# Nanobody mutations against a bacterial Pleckstrin homology domain-containing protein

The target was a bacterial Pleckstrin homology domain-containing protein from Actinomycetes.

Target sequence: MAEMKVSGAELTVEFSRREQTWLHRSSLTVPLASVRQVTRVDRPLSVARGSRNGLVVSGFAKIGFWGVMVGPRQLVAAYRGKPGLHILLDRTPDGEKVDELVLSLDDADQLAELVGQRLGKS

Starting nanobody, numbered sequentially along the chain: QVQLQESGGGLVQAGGSLRLSCAASGSVSSDDPMGWYRQAPGKQREFVAISANGRIVIAGSVKGRFTISRDNAKNTVYLQMNSLEPEDTAVYYCNVRKDGRSYWGQGTQVTVSA

The predicted pose of the binder on its target:
Amino acid sequence: MAEMKVSGAELTVEFSRREQTWLHRSSLTVPLASVRQVTRVDRPLSVARGSRNGLVVSGFAKIGFWGVMVGPRQLVAAYRGKPGLHILLDRTPDGEKVDELVLSLDDADQLAELVGQRLGKS
Amino acid sequence: QVQLQESGGGLVQAGGSLRLSCAASGSVSSDDPMGWYRQAPGKQREFVAISANGRIVIAGSVKGRFTISRDNAKNTVYLQMNSLEPEDTAVYYCNVRKDGRSYWGQGTQVTVSA
């Protein structure tokens, strides 16, 4: 599963080796100022919508990009029975071309609260 | 330094609505996260929604039913609670985080009857 860290004015997600294969990166870093909304979600698998470029193990996992043809573009690493976060991002002129993160994460409740407490620091 | 006054709690039937208000006195800016936590009997306190500078964090259990909004001119945060369920019964606390410190209101009771 992915791991998320909040450090300074940034949010960083680090991916497992299997996830890196489908996401084509070891990590993603975004400014906290680009985070528009964070929702703690029980079933991140159900949040991924639209056309995809990635891995689907039916009913168990989604890893890759959703919404490829028509947005929002979602970076997804989600697993059955693993709660996580649905994160909406504002685009910046030089920023990532990802509109949403859909992630299964350990400690999702604590991470959501931490992001909320840091929203003003950007 | 910061004092918080909640209002709007009460008794409501399932499916009903309530609107909580929390006014802050003292030095609070739009950059300071303000929001709502709740604690049900026998449970740990949990966040409900937090807002700063138009950005939001919201608990999954209340997404689609609860809406946080903020009036920066009045230093007031609101929680609109729709489609209330008995599981929403709790004491609701307003929170402001300023300069690394949390400030808490006294809490307002919300009771949702079947």

All structures and outcomes described here were computed, not measured.

## Trial 1: P33S/R55L

By the model's reckoning, P33S/R55L was a far weaker binder than the template, here the starting nanobody. In CDR1, P33 had rested against target Q117. In CDR2, R55 had hydrogen-bonded to the backbone of target A33 and V35 and lain against V35, R36 and L119. Leucine cannot make those side-chain bonds, but the variant could not be placed reliably, and neither mutation could be blamed alone.

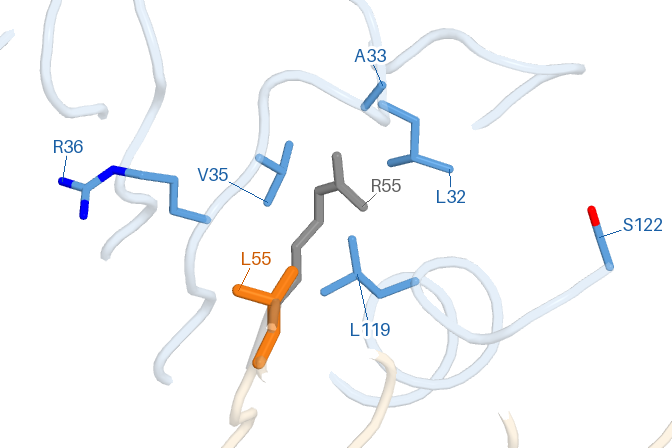
R55L near target A33, V35, R36 and L119, with the old side chain gray, the new one orange and target residues blue. Throughout, dashed lines are the polar contacts of just the one model drawn; the description keeps to bonds found in a majority of the models.

## Trial 2: D31S/N53H/V57I

The D31S/N53H/V57I variant was one to drop, with much worse predicted binding. Binder D31 and N53 had only grazed target G120, whereas V57 in CDR2 had nestled among target V38, A112, V115, G116 and L119. Isoleucine may have crowded that hydrophobic hollow, although no dependable complex emerged to show it.

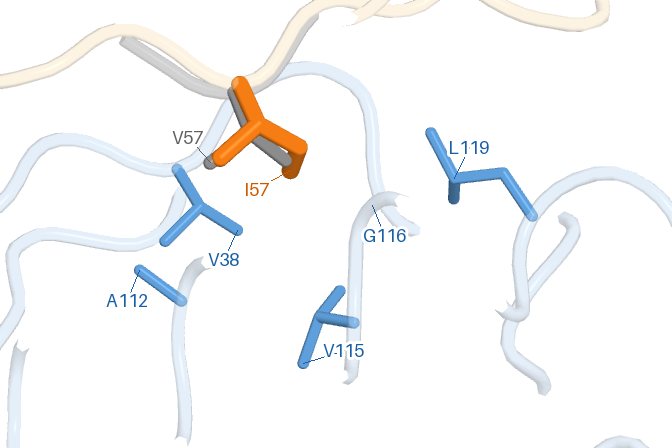
V57I among target V38, A112, V115, G116 and L119.

## Trial 3: G54D

Modeling suggested that, upon G54D, the binder lost affinity. This CDR2 position only brushed target R36 before and after, so the contacts did not explain the loss. Aspartate gained no salt bridge, and the loop may have needed the backbone freedom of glycine.

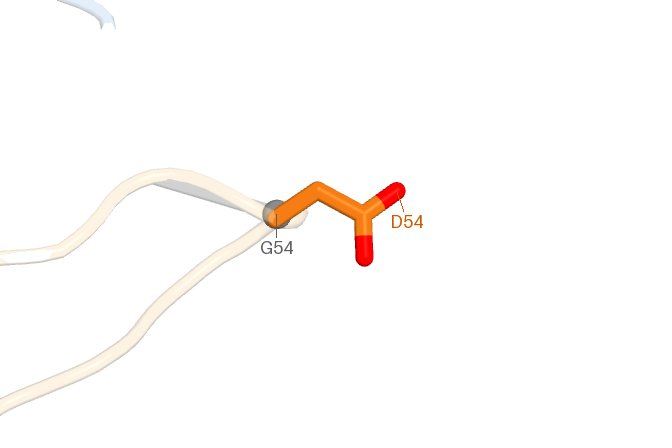
G54D, with no target residue close enough to be drawn.

## Trial 4: D31T

It seemed that D31T left predicted affinity about where it was. Both side chains made only glancing contact with target G120, suggesting that the charge at this CDR1 position mattered little. The template stayed unchanged.

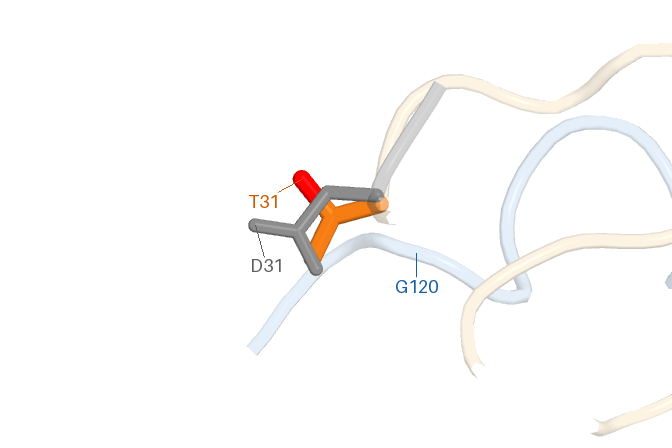
D31T beside target G120.

## Trial 5: A59T

The short version for A59T: better predicted binding. Threonine, like the alanine it replaced in CDR2, scarcely reached target R40, so no new contact accounted for the gain. Its branched side chain may have steadied the extended stretch in which binder I58 and G60 bonded to the target's backbone. A59T entered the template.

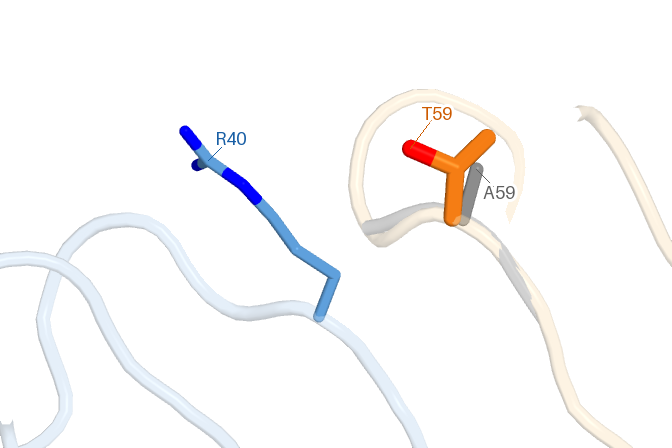
A59T beside target R40.

## Trial 6: P33N/R97S

With P33N/R97S, the nanobody was expected to bind less strongly than the template. Binder P33 and the CDR3 residue R97 had both leaned on target Q117. N33 instead hydrogen-bonded to the backbone of target Q117 and G120, and binder D31 gained a backbone bond to target K121, but S97 made no lasting contact. The new polar bonds apparently did not make up for the lost packing.

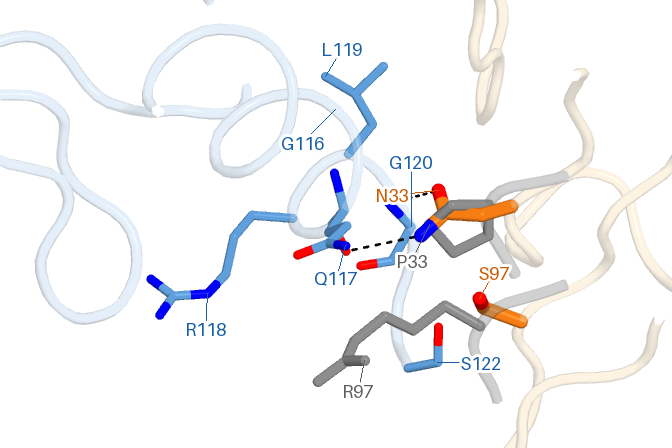
P33N/R97S with target G116, Q117, L119 and G120.

## Trial 7: S51T/I58L

The model rated S51T/I58L a stronger binder than the template. Position 51 in CDR2 remained at the fringe of target L119. L58 kept the backbone hydrogen bonds to target V38 and R40 but gave up isoleucine's contact with T39.

Nearby, binder P33 gained contact with target G120, and binder R55 traded its bonds to the backbone of target A33 and V35 for bonding to that of L119. The gain may have reflected a subtle reseating of the loops. Both mutations were carried forward, their separate contributions unknown.

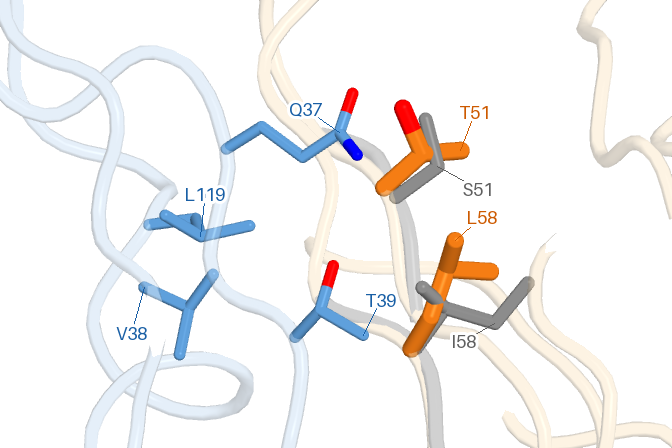
S51T/I58L with target Q37, V38, T39 and L119.

## Trial 8: P33V

The P33V variant brought no real gain or loss in predicted binding. Valine still lay against target Q117 but lost G120. Binder N53 picked up a hydrogen bond to the backbone of target L119, while binder V57 lost touch with that residue. A compact nonpolar side chain seemed an adequate substitute for proline, though the template kept P33.

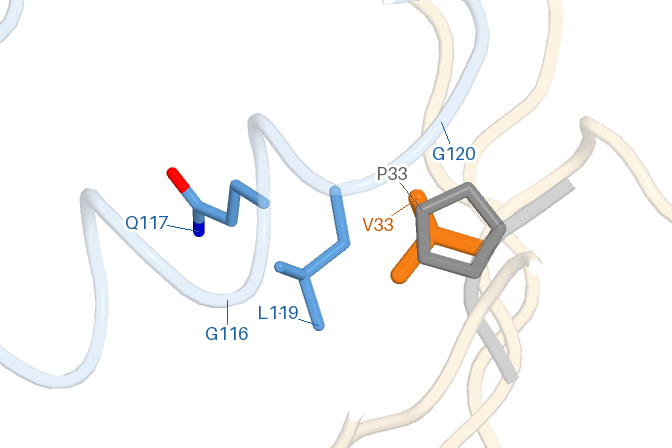
P33V near target G116, Q117, L119 and G120.

## Trial 9: A52G/R97F/G100D

Upon A52G/R97F/G100D, the binder gained modeled affinity. Glycine at 52 in CDR2 largely gave up alanine's contact with target L119. Binder P33 now reached that leucine and N53 bonded to its backbone, while V57 lost contact with it. In CDR3, F97 took over arginine's place against target Q117, and D100 just reached target K121, where glycine had made no steady contact.

Removing the methyl group may have let the end of the target's helix settle differently, and the aromatic ring offered Q117 a broad face. No mutation was isolated, and all three joined the template.

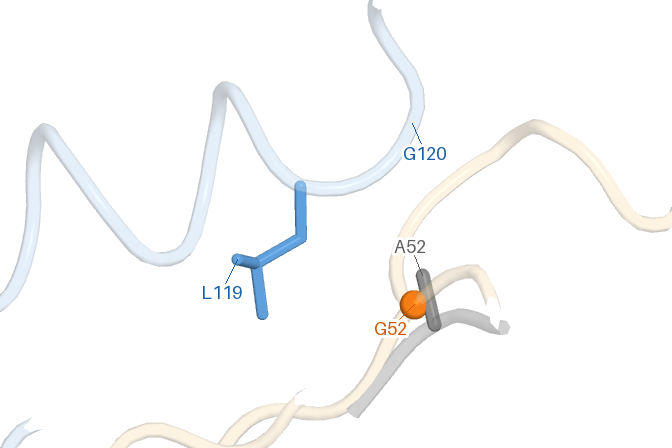
A52G beside target L119 and G120.

## Trial 10: I56M/V57I/S102E

I56M/V57I/S102E appeared to leave predicted affinity far lower. In CDR2, M56 kept the backbone bonds to target R36 and V38 and added contact with Q37, while I57 retained valine's partners and also reached target L119. In CDR3, S102 had only skimmed target Q117; glutamate hydrogen-bonded to it but came close to target E113.

Repulsion between the glutamates was a plausible cost. So was crowding at 57, since V57I had also been part of the large loss in trial 2.

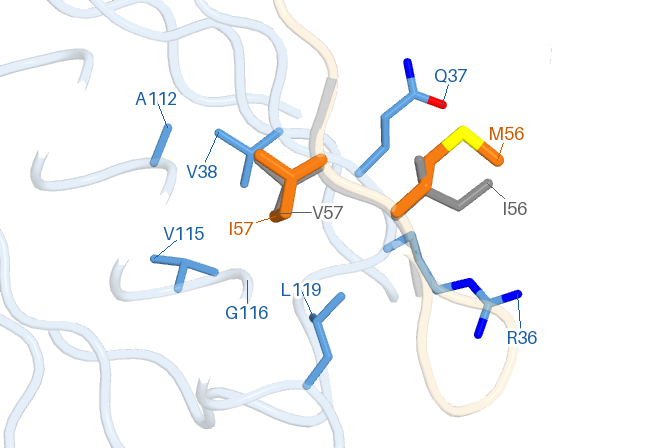
I56M/V57I with target R36, Q37, V38, A112, V115, G116 and L119.

## Trial 11: P33D

In short, P33D gave much worse predicted binding. The template's proline sat against target Q117, L119 and G120, and with aspartate the model found no trustworthy arrangement. Because valine had been tolerated, loss of the proline ring seemed an insufficient explanation. More likely, a charge was costly to bury against the end of this helix.

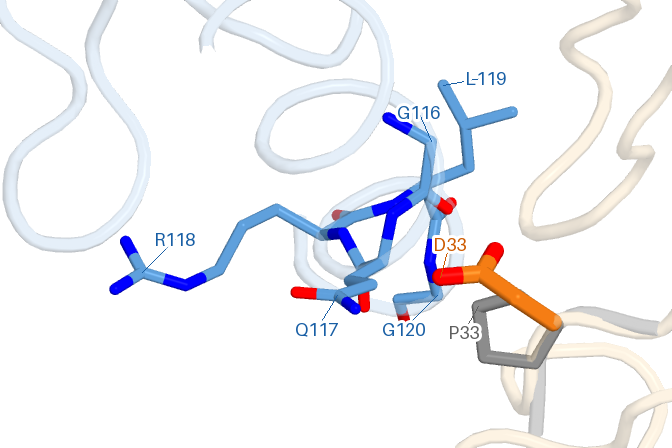
P33D, laid onto the template's pose, near target Q117, L119 and G120.

## Trial 12: D31H/I50S/I56L

Once edited by D31H/I50S/I56L, the binder was predicted to hold the target less strongly. H31 stayed marginal to target G120, and L56 kept the backbone pairing while adding contact with target Q37. In CDR2, I50 had covered target E113 and G116; serine still touched G116 and bonded to its backbone but no longer reached E113. Contact with target L119 passed from binder R55 to V57.

Thinner nonpolar cover over the helix was a reasonable suspect, though I50S was not tested alone.

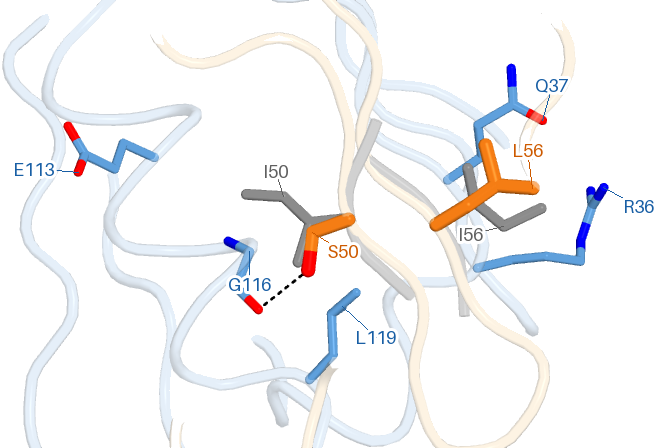
I50S/I56L with target R36, Q37, E113, G116 and L119.

## Trial 13: I50F/L58P

As the model reckoned it, I50F/L58P was a far weaker binder than the template, and its position on the target was uncertain. Phenylalanine may have been too bulky where binder I50 met target E113 and G116. Proline lacks a backbone NH, so it could not fully reproduce the pairing of binder L58 with target V38 and R40. Either mutation could have been responsible.

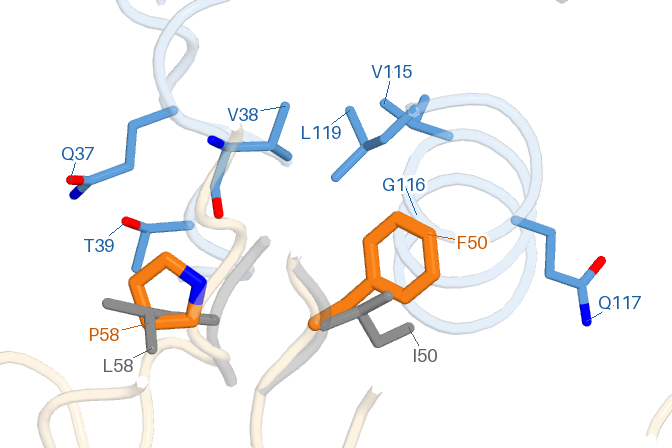
I50F/L58P, laid onto the template's pose, near target V38, T39, G116 and Q117.

## Trial 14: T51L

The T51L variant came out about even in predicted binding and was not adopted. Leucine, like threonine, made only slight contact with target L119. Together with the original serine, this suggested that the side chain at 51 played little direct part in the interface.

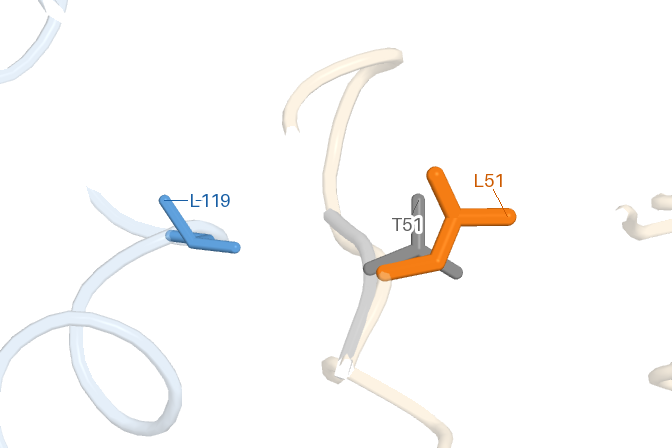
T51L beside target L119.

## Trial 15: I56Y/F97V

Modeling indicated that the binder lost affinity upon I56Y/F97V. Y56 preserved the backbone bonds to target R36 and V38, and both touched and hydrogen-bonded to target Q37. V97 still met target Q117 with a smaller surface, and binder D100 formed a salt bridge with target K121. The added contacts did not explain the decline, which may have come from losing the ring at 97 or the branched isoleucine at 56.

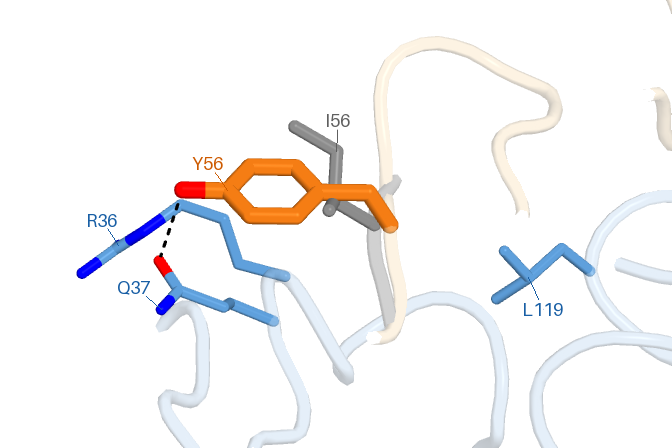
I56Y near target R36, Q37 and L119.

## Trial 16: P33K/N53K/V57Y

P33K/N53K/V57Y evidently left predicted affinity much lower, and no credible complex was obtained. Lysines replaced binder P33, which had lain against target Q117, L119 and G120, and binder N53, which had bonded to the backbone of the latter two. Tyrosine replaced V57 in the hollow formed by target V38, A112, V115 and G116. Buried charge and excess bulk were both plausible causes.

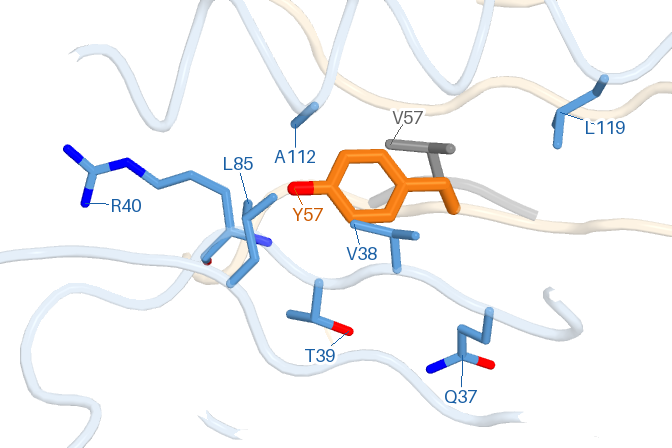
V57Y, laid onto the template's pose, near target V38, R40, A112 and L119.

## The final design and what the target wants

The best design was the template from trial 9, carrying S51T/A52G/I58L/A59T/R97F/G100D. It had a confidently modeled interface and was predicted to bind far better than the start.

Final sequence: QVQLQESGGGLVQAGGSLRLSCAASGSVSSDDPMGWYRQAPGKQREFVAITGNGRIVLTGSVKGRFTISRDNAKNTVYLQMNSLEPEDTAVYYCNVFKDDRSYWGQGTQVTVSA

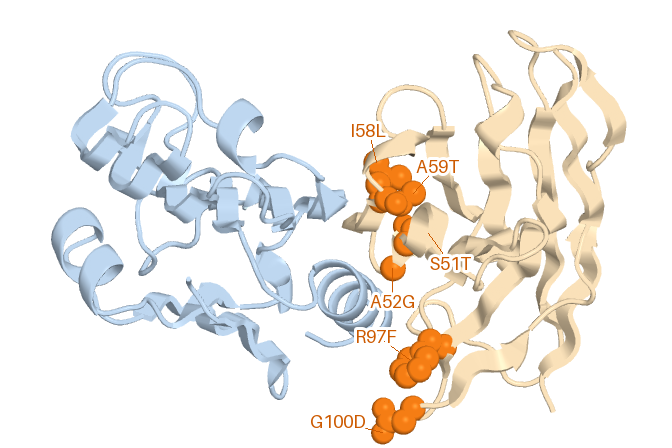
The whole final complex, with the target pale blue, the binder pale orange and side chains that differ from the start as orange spheres.

The predictions favored a binder that paired with the target's R36–R40 strand through the backbone of positions 56, 58 and 60. Isoleucine at 56, leucine at 58 and threonine at 59 suited this stretch, with glycine kept at 54. Replacements at 56 that reached target Q37 appeared only in weaker combinations.

Against the target's helix, the model preferred closely fitted nonpolar side chains: valine at binder position 57, isoleucine at 50, and proline or valine at 33. Phenylalanine at 97, over target Q117, and glycine at 52 belonged to the best combination. Binder N53 and R55 bonded to exposed target backbone. The framework residues Y37, F47 and K63 were never varied; Y37 bonded to target E113, F47 covered D109, A112 and E113, and K63 met T39. Binder positions 31 and 51 appeared permissive.

The clearest things to avoid were aspartate at binder position 33 or 54, each unfavorable on its own. Combined mutations also cast suspicion on lysine at 33, anything larger than valine at 57, serine or phenylalanine at 50, proline at 58, small side chains at 97, and an acid at 102 near target E113. Added hydrogen bonds alone were a poor guide to predicted affinity.